# Antibody substitutions against a Rhodoferax BPSL0761 family protein

Target, a BPSL0761 family protein from Rhodoferax sp.: MTTPYQRTRALLETNLFLHELQDPKLTPRVPAAVREIACKLVRHYPSYADVELAHKLLPHLYGPVPPFSRAHGRTAITELGLDKIGSKK

Starting antibody Fv, with heavy chain (HC) and light chain (LC) each numbered sequentially: VH: QVQLVESGGGVVQPGRSLRLSCAASGFTSRPYHDHWVRQAPGKGLEWVAIILYDGISKYYADSVKGRFTISRDNSKNTLHLQMNSLRAEDTAIYYCAREEVPGFFSETPEYIDVWGQGTTVTVSS VL: QSVLTQPPSVSEAPRQRVTISCSGSSSLMERSHINWYQQFPGKAPKLLIYYDNKRPSGVSDRFSGSKSGTSASLAISGLQSEDEAYYYCAALGSSDSPVVFGGGTKLTVL

Structure prediction before any mutation:
């Protein structure tokens, strides 16, 4: 079952994922059509501030937002078990 | 390697406005937050404002809420601080700073923190 | 109200070790990473320590950081005259307290 914490983290990390998916230096060999979709989706995706407001209005559904410098990338990768996903070289 | 250069400081009377700019040059592929931090003469550092990597989420110190607005133009790689209703206590050197944080696909885990050299704002009659 | 407390000044003889403390509330310290900055007069701050105890590339291993409970410390070993500067701790937190700076500590090398 998805906890309020997990729901909030998934939203924020999906936003970051969609931003990075647009950069071919970070994600080589991704088709251009996929990057275009990521660009269009992120344009209307909930921001950090939107998710923070969602938590304040519905705390039983959306957990608190994590600290800015802890929330993105490395910490989220470890907390969601994504650190095992990487390029094979 | 990112470099930051502030501009737009000057001497103004209380109640007036100034707009500070911060030009970023160099390459960054990591997500980043941009900050304004100020330092009054002979005093310590005071955080002023942040805009997050999404370019939308913004937060301010209580001392400036409602008077200052942070914004960023990613196409021009510029950060701005619109300062309205200036007070004598806003007199300071204003620094822009970029906080680069690791993403999902970033190659380096290292925290990168880049500062400009500052621009001086003096609010006096 | 989020506050980080540092001693206003510390001093120590050359080649010795000095520590600079930084304390805050338990909620602030538990939810934040602590950075340390060095600032010479007329210059921008320079990052010395991030994420409580990590050094950026190019920072001497004479500088080390630690955090325990409600307190963080910057330690400087093998003091040199060029270490005379102001040192600030900063807590990088959430939307409630995105960045909180300590008041700064002036280091004098005797």

All structures here are computer models, and every effect on binding is predicted from them rather than measured.

## Candidate 1

The substitutions are G to R at HC position 103 and S to T at LC position 95. HC G103 only grazes target L16, E20 and G73, while LC S95 hydrogen-bonds to target E52 and rests against F68.

The pair is predicted to be advantageous and enters the parent sequence. HC R103 forms a salt bridge with target E20 and a hydrogen bond to the L26 backbone. LC T95 trades its hydrogen bond for packing against target Y48, E52 and F68. Either could help, but the whole pose also shifts, which blurs the credit.

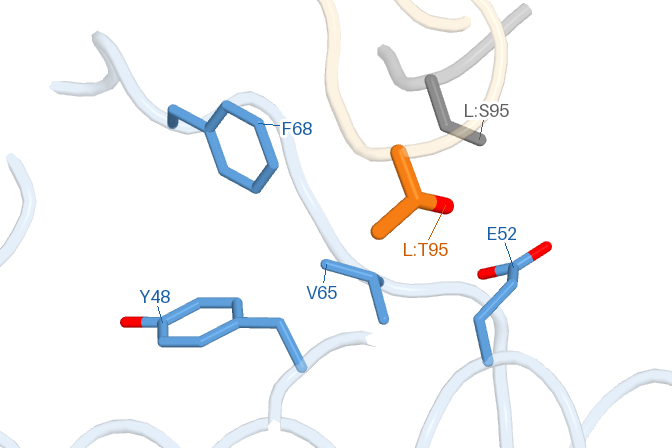
S to T at LC position 95 beside target Y48, E52, V65 and F68, with the old side chain gray, the new one orange and target residues blue. In every panel, a dashed line is a polar contact in that particular model; some don't hold up in repeat predictions, and the text doesn't count them.

## Candidate 2

H to V at HC position 33 accompanies F to W at HC position 104. HC H33 touches target F68 and hydrogen-bonds to its backbone; HC F104 lies against target E13, F17 and L82.

This combination is predicted to be severely damaging, and no reliable binding mode emerges. Valine cannot supply the histidine's hydrogen bond, a plausible cost, but the tryptophan's separate effect is unknown here.

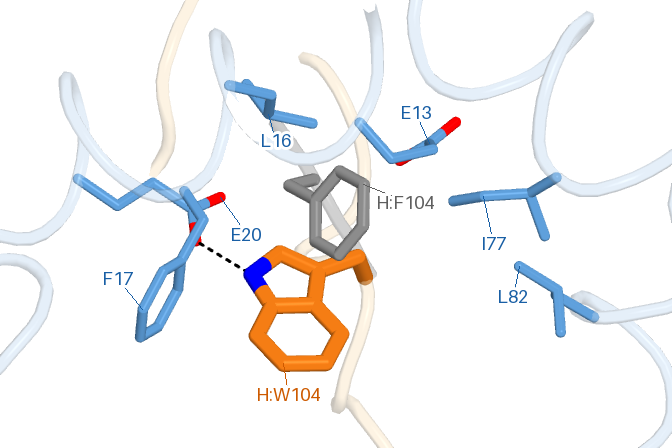
F to W at HC position 104, with target E13, L16, F17, E20, I77 and L82.

## Candidate 3

This candidate carries Y to W at HC position 59 and D to K at LC position 96. HC Y59 contacts target F68. LC D96 sits near the like charge of target E52 but forms a salt bridge with K56.

The prediction is strongly damaging, with no trustworthy pose. Reversing the charge may swap one repulsion for another while losing the salt bridge, and tryptophan may fit poorly beside target F68.

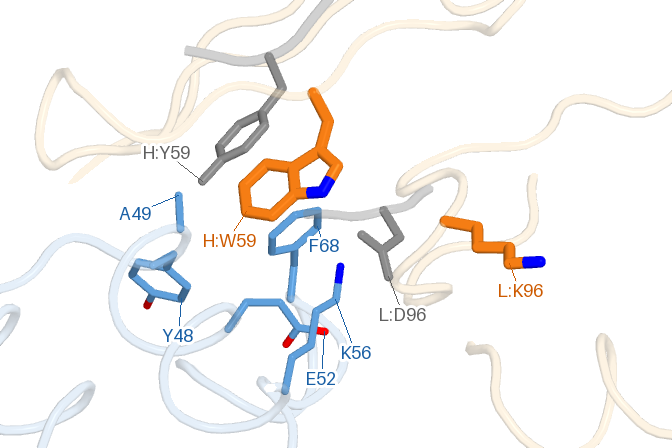
Y to W at HC position 59 and D to K at LC position 96, with target Y48, A49, E52, K56 and F68.

## Candidate 4

Here the substitutions are T to I at HC position 108 and S to F at LC position 94. HC T108 brushes target R74, whereas LC S94 nestles against target V65 and F68, hydrogen-bonding to the V65 backbone.

Together they are predicted to be highly damaging. The complex cannot be modelled with confidence, perhaps because phenylalanine lacks serine's hydroxyl and needs much more room.

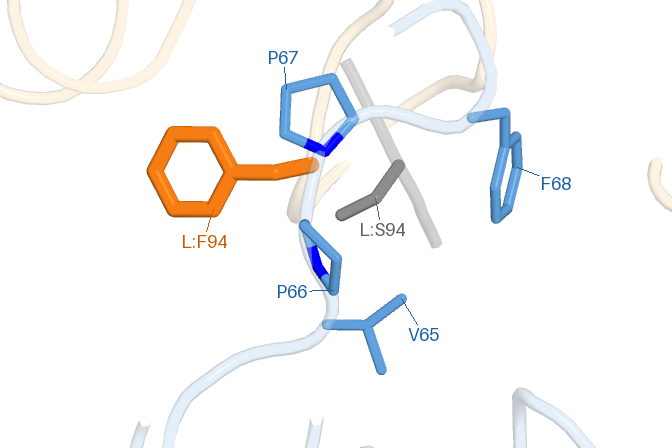
S to F at LC position 94, laid onto the parent's pose beside target V65, P66, P67 and F68.

## Candidate 5

Y to F at HC position 53 is paired with E to N at HC position 107. HC Y53, in CDR-H2, lies against target L16 and H19 and hydrogen-bonds to N15, Y48 and the L16 backbone. The backbone of HC E107 bonds to target R74.

A strongly damaging effect is predicted. HC F53 still contacts target N15, L16, H19 and Y48 but makes no hydrogen bonds, and HC N107 only skims R74. The tyrosine hydroxyl probably matters, although both sites lose polar contacts.

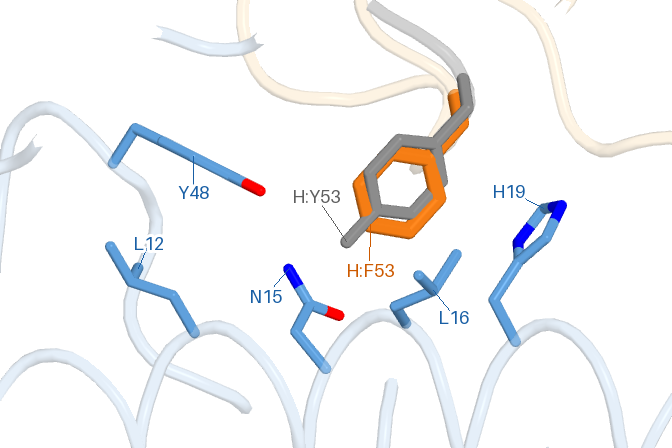
Y to F at HC position 53, with target L12, N15, L16, H19 and Y48.

## Candidate 6

The substitutions are P to F at HC position 31, where proline meets target L16 and E20, and S to M at LC position 94, where serine bonds to the target V65 backbone.

The result is predicted to be severely damaging. HC F31 extends its reach to target H19 and L26, but LC M94 loses the hydrogen bond and scarcely reaches F68. HC Y53 also loses its bond to target Y48. The added hydrophobic contact apparently cannot offset these losses.

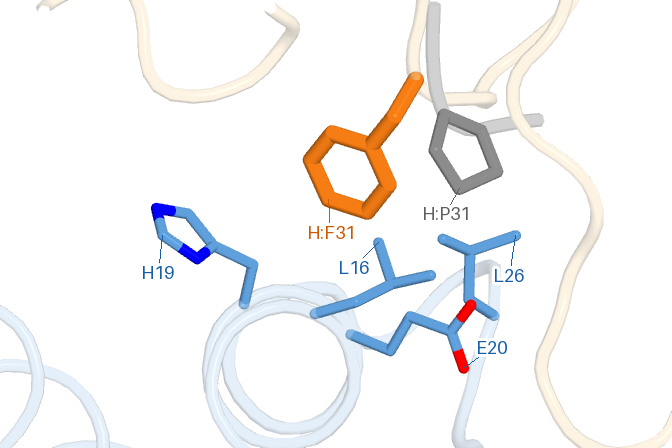
P to F at HC position 31, with target L16, H19, E20 and L26.

## Candidate 7

S to W at HC position 29 comes with Y to M at HC position 59. The serine makes marginal contact with target L26, and the tyrosine leans on target F68.

These substitutions are predicted to be very damaging, leaving the pose uncertain. Flexible methionine may be a poor replacement for an aromatic ring beside target F68, or the bulky tryptophan may be responsible.

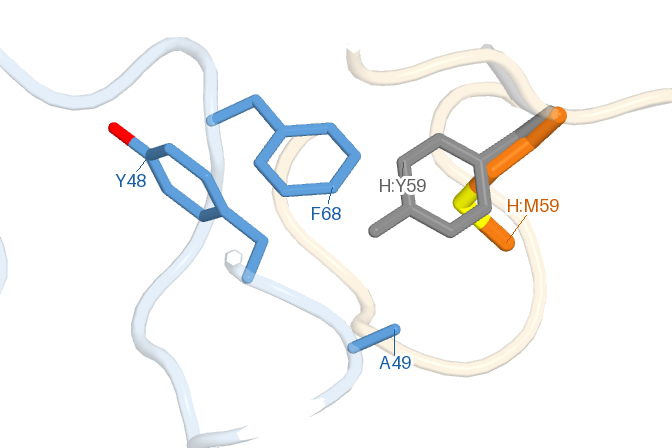
Y to M at HC position 59, laid onto the parent's pose near target Y48, A49 and F68.

## Candidate 8

This candidate combines Y to I at HC position 53 with S to D at HC position 106. HC Y53 holds its hydrogen-bond network around target N15, L16 and Y48, while HC S106 lightly touches target R74 and I77.

The pair is predicted to be heavily damaging and yields no dependable complex. Isoleucine has neither ring nor hydroxyl, a likely cause, though the added charge could contribute.

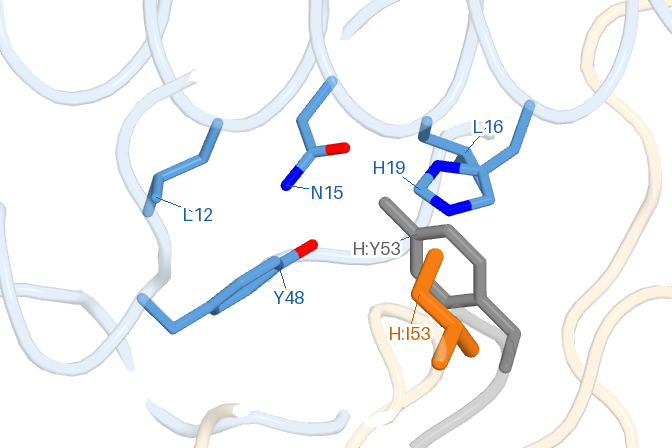
Y to I at HC position 53, with target L12, N15, L16, H19 and Y48.

## Candidate 9

Both substitutions fall in the LC: Y to W at position 51 and G to Y at position 93. LC Y51 contacts target S69 and A71 and hydrogen-bonds to their backbones. LC G93 pairs backbone to backbone with target F68.

Their predicted effect is severely damaging, with no credible placement of the antibody. Such close approaches to the target loop may leave little room for larger side chains.

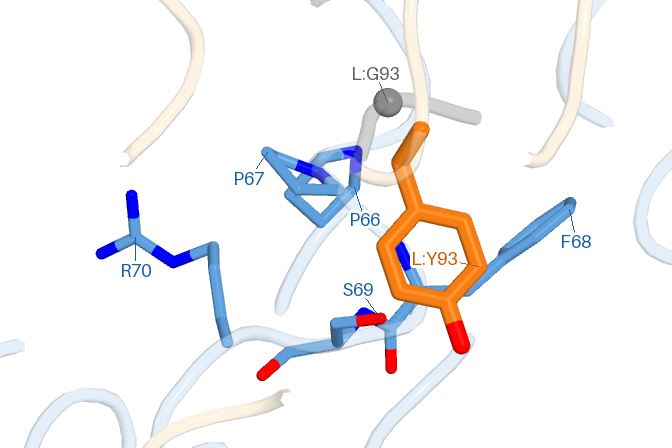
G to Y at LC position 93, laid onto the parent's pose beside target P66, P67, F68, S69 and R70.

## Candidate 10

Y to Q at HC position 53 joins S to Y at LC position 94. The old tyrosine both covers target L16 and H19 and makes hydrogen bonds there; the old serine bonds to the target V65 backbone.

This candidate is predicted to be strongly damaging, and its pose is unresolved. Both new side chains can form hydrogen bonds, so shape and reach probably matter as much as polarity.

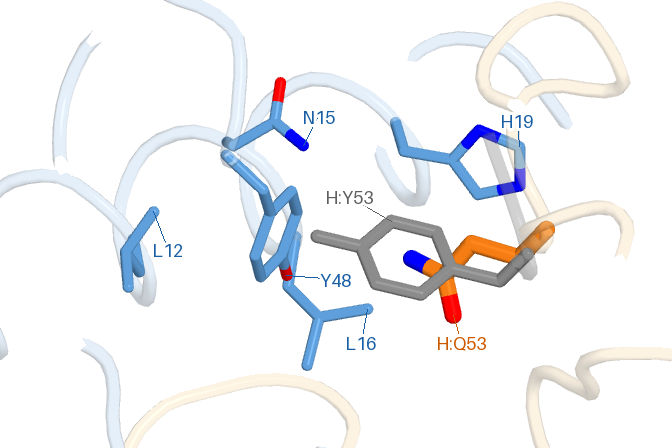
Y to Q at HC position 53, laid onto the parent's pose near target L12, N15, L16, H19 and Y48.

## Candidate 11

The substitutions are L to M at HC position 52 and D to A at LC position 96. HC L52 touches target Y48 and F68, and LC D96 lies near target E52 and K56.

The outcome is predicted to be highly damaging, without a convincing binding mode. Alanine removes the repulsion from target E52 but also the salt bridge to K56, and methionine may fit the aromatic pair less snugly than leucine.

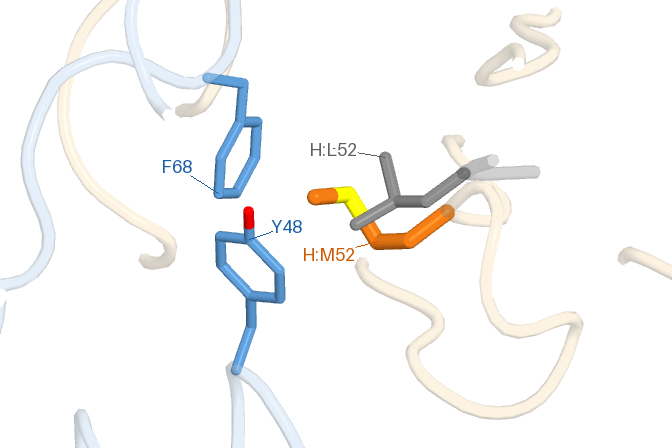
L to M at HC position 52, with target Y48 and F68.

## Candidate 12

In CDR-H3, R to G at HC position 103 restores the starting residue, alongside F to W at HC position 104. HC R103 engages target E20 and L26, while HC F104 contacts target E13, F17 and L82.

These substitutions are predicted to be advantageous, and both pass into the parent sequence. HC W104 hydrogen-bonds to the target E13 backbone and spreads across E13, L16, F17, G73, R74 and I77. HC G103 gives up the salt bridge but pairs with the target R74 backbone.

The larger ring and its NH donor plausibly suit this partly hydrophobic patch, with glycine perhaps letting the loop settle. Candidate 2 may therefore have suffered from losing HC H33, or from placing tryptophan beside arginine.

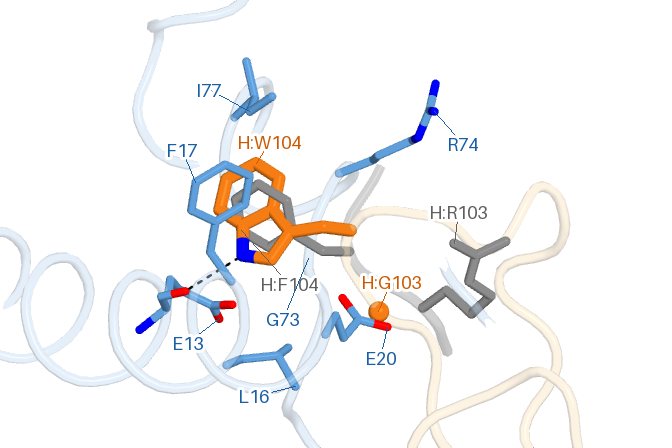
F to W at HC position 104 and R to G at HC position 103, with target E13, L16, F17, E20, G73, R74 and I77.

## Candidate 13

D to N at HC position 54 is combined with S to E at HC position 57. HC D54 rests against target H19, and HC S57 just reaches target Y48.

The prediction is severely damaging, with no reliable pose. The pair moves a negative charge along CDR-H2, but the parent's contacts do not explain so large an effect.

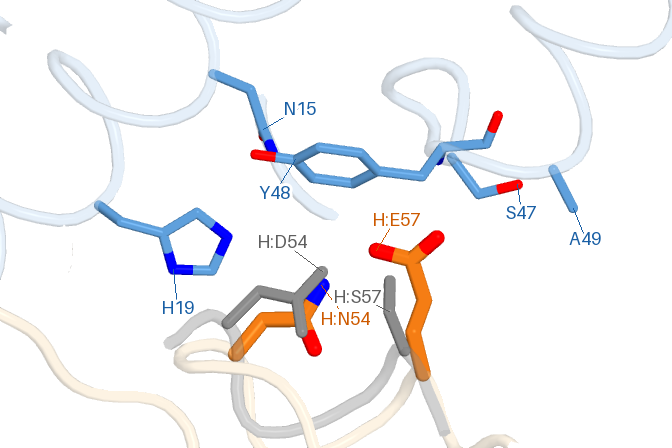
D to N at HC position 54 and S to E at HC position 57, laid onto the parent's pose near target N15, H19, S47, Y48 and A49.

## Candidate 14

This candidate has D to E at HC position 54, next to target H19, and S to H at LC position 94, where serine contacts target V65 and F68.

Jointly they are predicted to be very damaging, and the docking is uncertain. Every larger residue tried at LC position 94 accompanies a loss, suggesting a tight site, although none is tested alone.

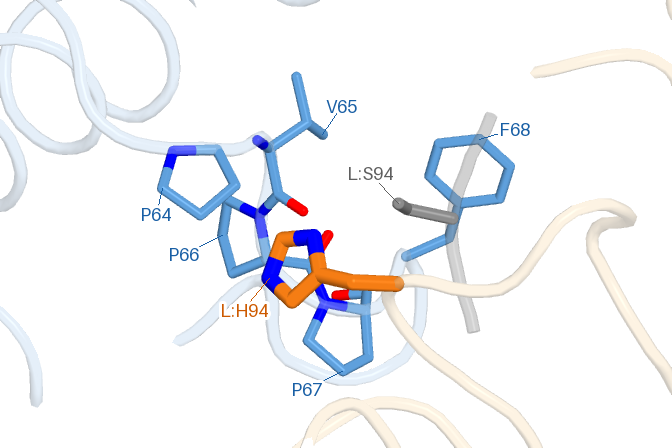
S to H at LC position 94, laid onto the parent's pose beside target P64, V65, P66, P67 and F68.

## Candidate 15

The substitutions are D to R at HC position 54 and Y to R at HC position 59. The old residues touch target H19 and F68, respectively.

A strongly damaging effect is predicted, and no dependable complex forms in the model. Long, positive side chains may suit neither site, and target F68 loses an aromatic partner.

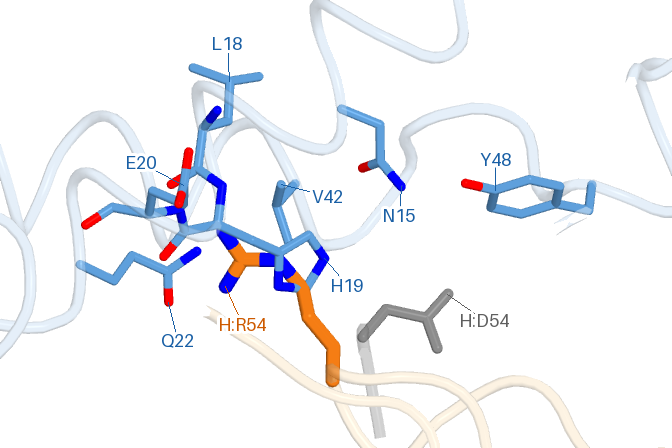
D to R at HC position 54, laid onto the parent's pose near target N15, L18, H19, E20, Q22, V42 and Y48.

## Candidate 16

R to K at HC position 30 accompanies V to I at HC position 101. HC R30 grazes target L26, and HC V101 sits against target S69.

The pair is predicted to be advantageous and joins the parent sequence. HC K30 remains peripheral, while HC I101 lies against target R70. Nearby, the HC P102 backbone bonds to target R70 and HC E99 to S69, although HC G103 loses its bond to R74. Isoleucine's extra carbon may seat CDR-H3 better on this loop, but its effect is not isolated.

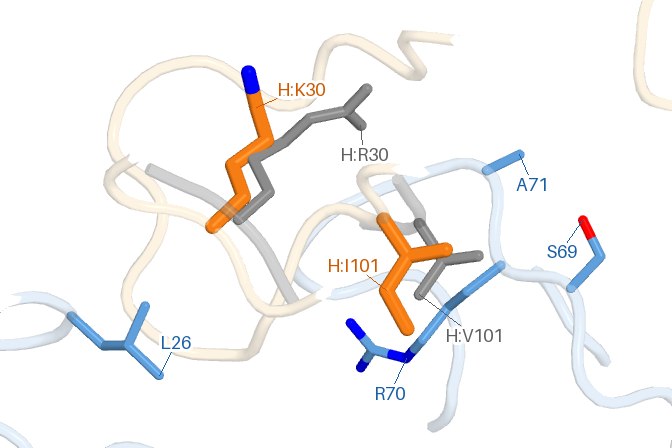
V to I at HC position 101 and R to K at HC position 30, with target L26, S69, R70 and A71.

## Candidate 17

L to R at HC position 52 is paired with G to Q at HC position 103. HC L52 contacts target Y48 and F68, while HC G103 skims target L16, E20, R70 and G73.

The combination is predicted to be heavily damaging, leaving no trustworthy pose. A charge in leucine's hydrophobic site is a likely cost. Glutamine's role is unclear, since an earlier parent accommodates arginine at that position.

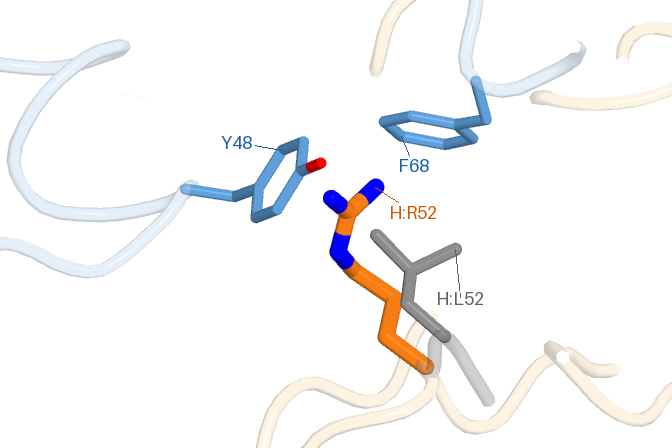
L to R at HC position 52, laid onto the parent's pose beside target Y48 and F68.

## Candidate 18

The substitutions are G to E at HC position 103, close to target E20, and T to Y at LC position 95. LC T95 now hydrogen-bonds to target E52 and fits against V65 and F68.

They are predicted to be severely damaging, with the binding mode unresolved. Glutamate may repel target E20, and tyrosine may overfill the threonine's space.

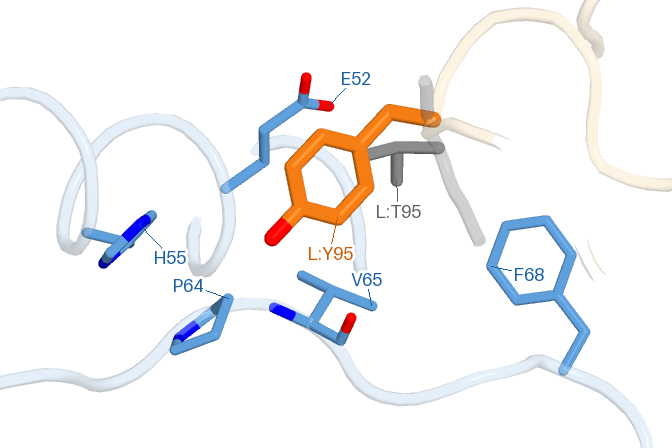
T to Y at LC position 95, laid onto the parent's pose near target E52, H55, P64, V65 and F68.

## What the target wants from a binder

Candidate 16 is the best design, with a confidently modelled interface and a large predicted advantage over the start. It differs from the starting antibody by HC K30, I101 and W104 and LC T95.

Final sequence: VH: QVQLVESGGGVVQPGRSLRLSCAASGFTSKPYHDHWVRQAPGKGLEWVAIILYDGISKYYADSVKGRFTISRDNSKNTLHLQMNSLRAEDTAIYYCAREEIPGWFSETPEYIDVWGQGTTVTVSS VL: QSVLTQPPSVSEAPRQRVTISCSGSSSLMERSHINWYQQFPGKAPKLLIYYDNKRPSGVSDRFSGSKSGTSASLAISGLQSEDEAYYYCAALGSTDSPVVFGGGTKLTVL

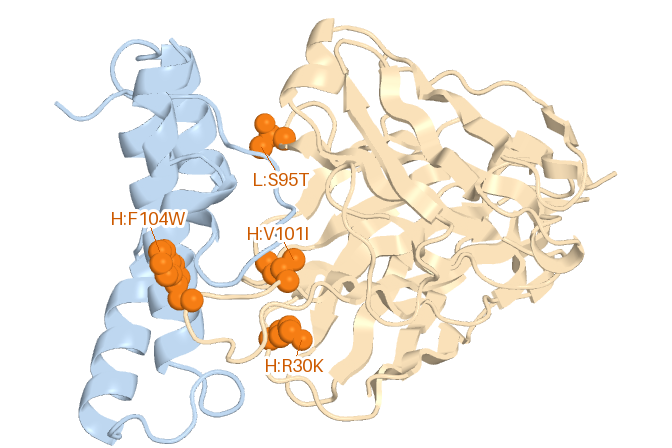
The final complex, with the target pale blue, the antibody pale orange and side chains that differ from the start as orange spheres.

On the helical surface around target E13, L16, F17 and E20, the predictions favor large aromatics: HC W104, preceded by glycine, and HC F105. Beside target N15, H19 and Y48, they favor the ring and hydroxyl of HC Y53.

Target F68 is the other hub, surrounded by HC H33, L52 and Y59 and LC P98. Along its loop, the predictions favor small residues that allow close hydrogen bonding: LC G93 and S94 to the backbone, and LC T95 to nearby target E52. A branched hydrophobic residue at HC position 101 appears to suit target R70.

The predictions disfavor added bulk at LC positions 93 to 95, replacement of HC Y53 or the residues around target F68, and charge changes in CDR-H2 or at LC D96. Because all substitutions come in pairs, each of these positional preferences remains an inference.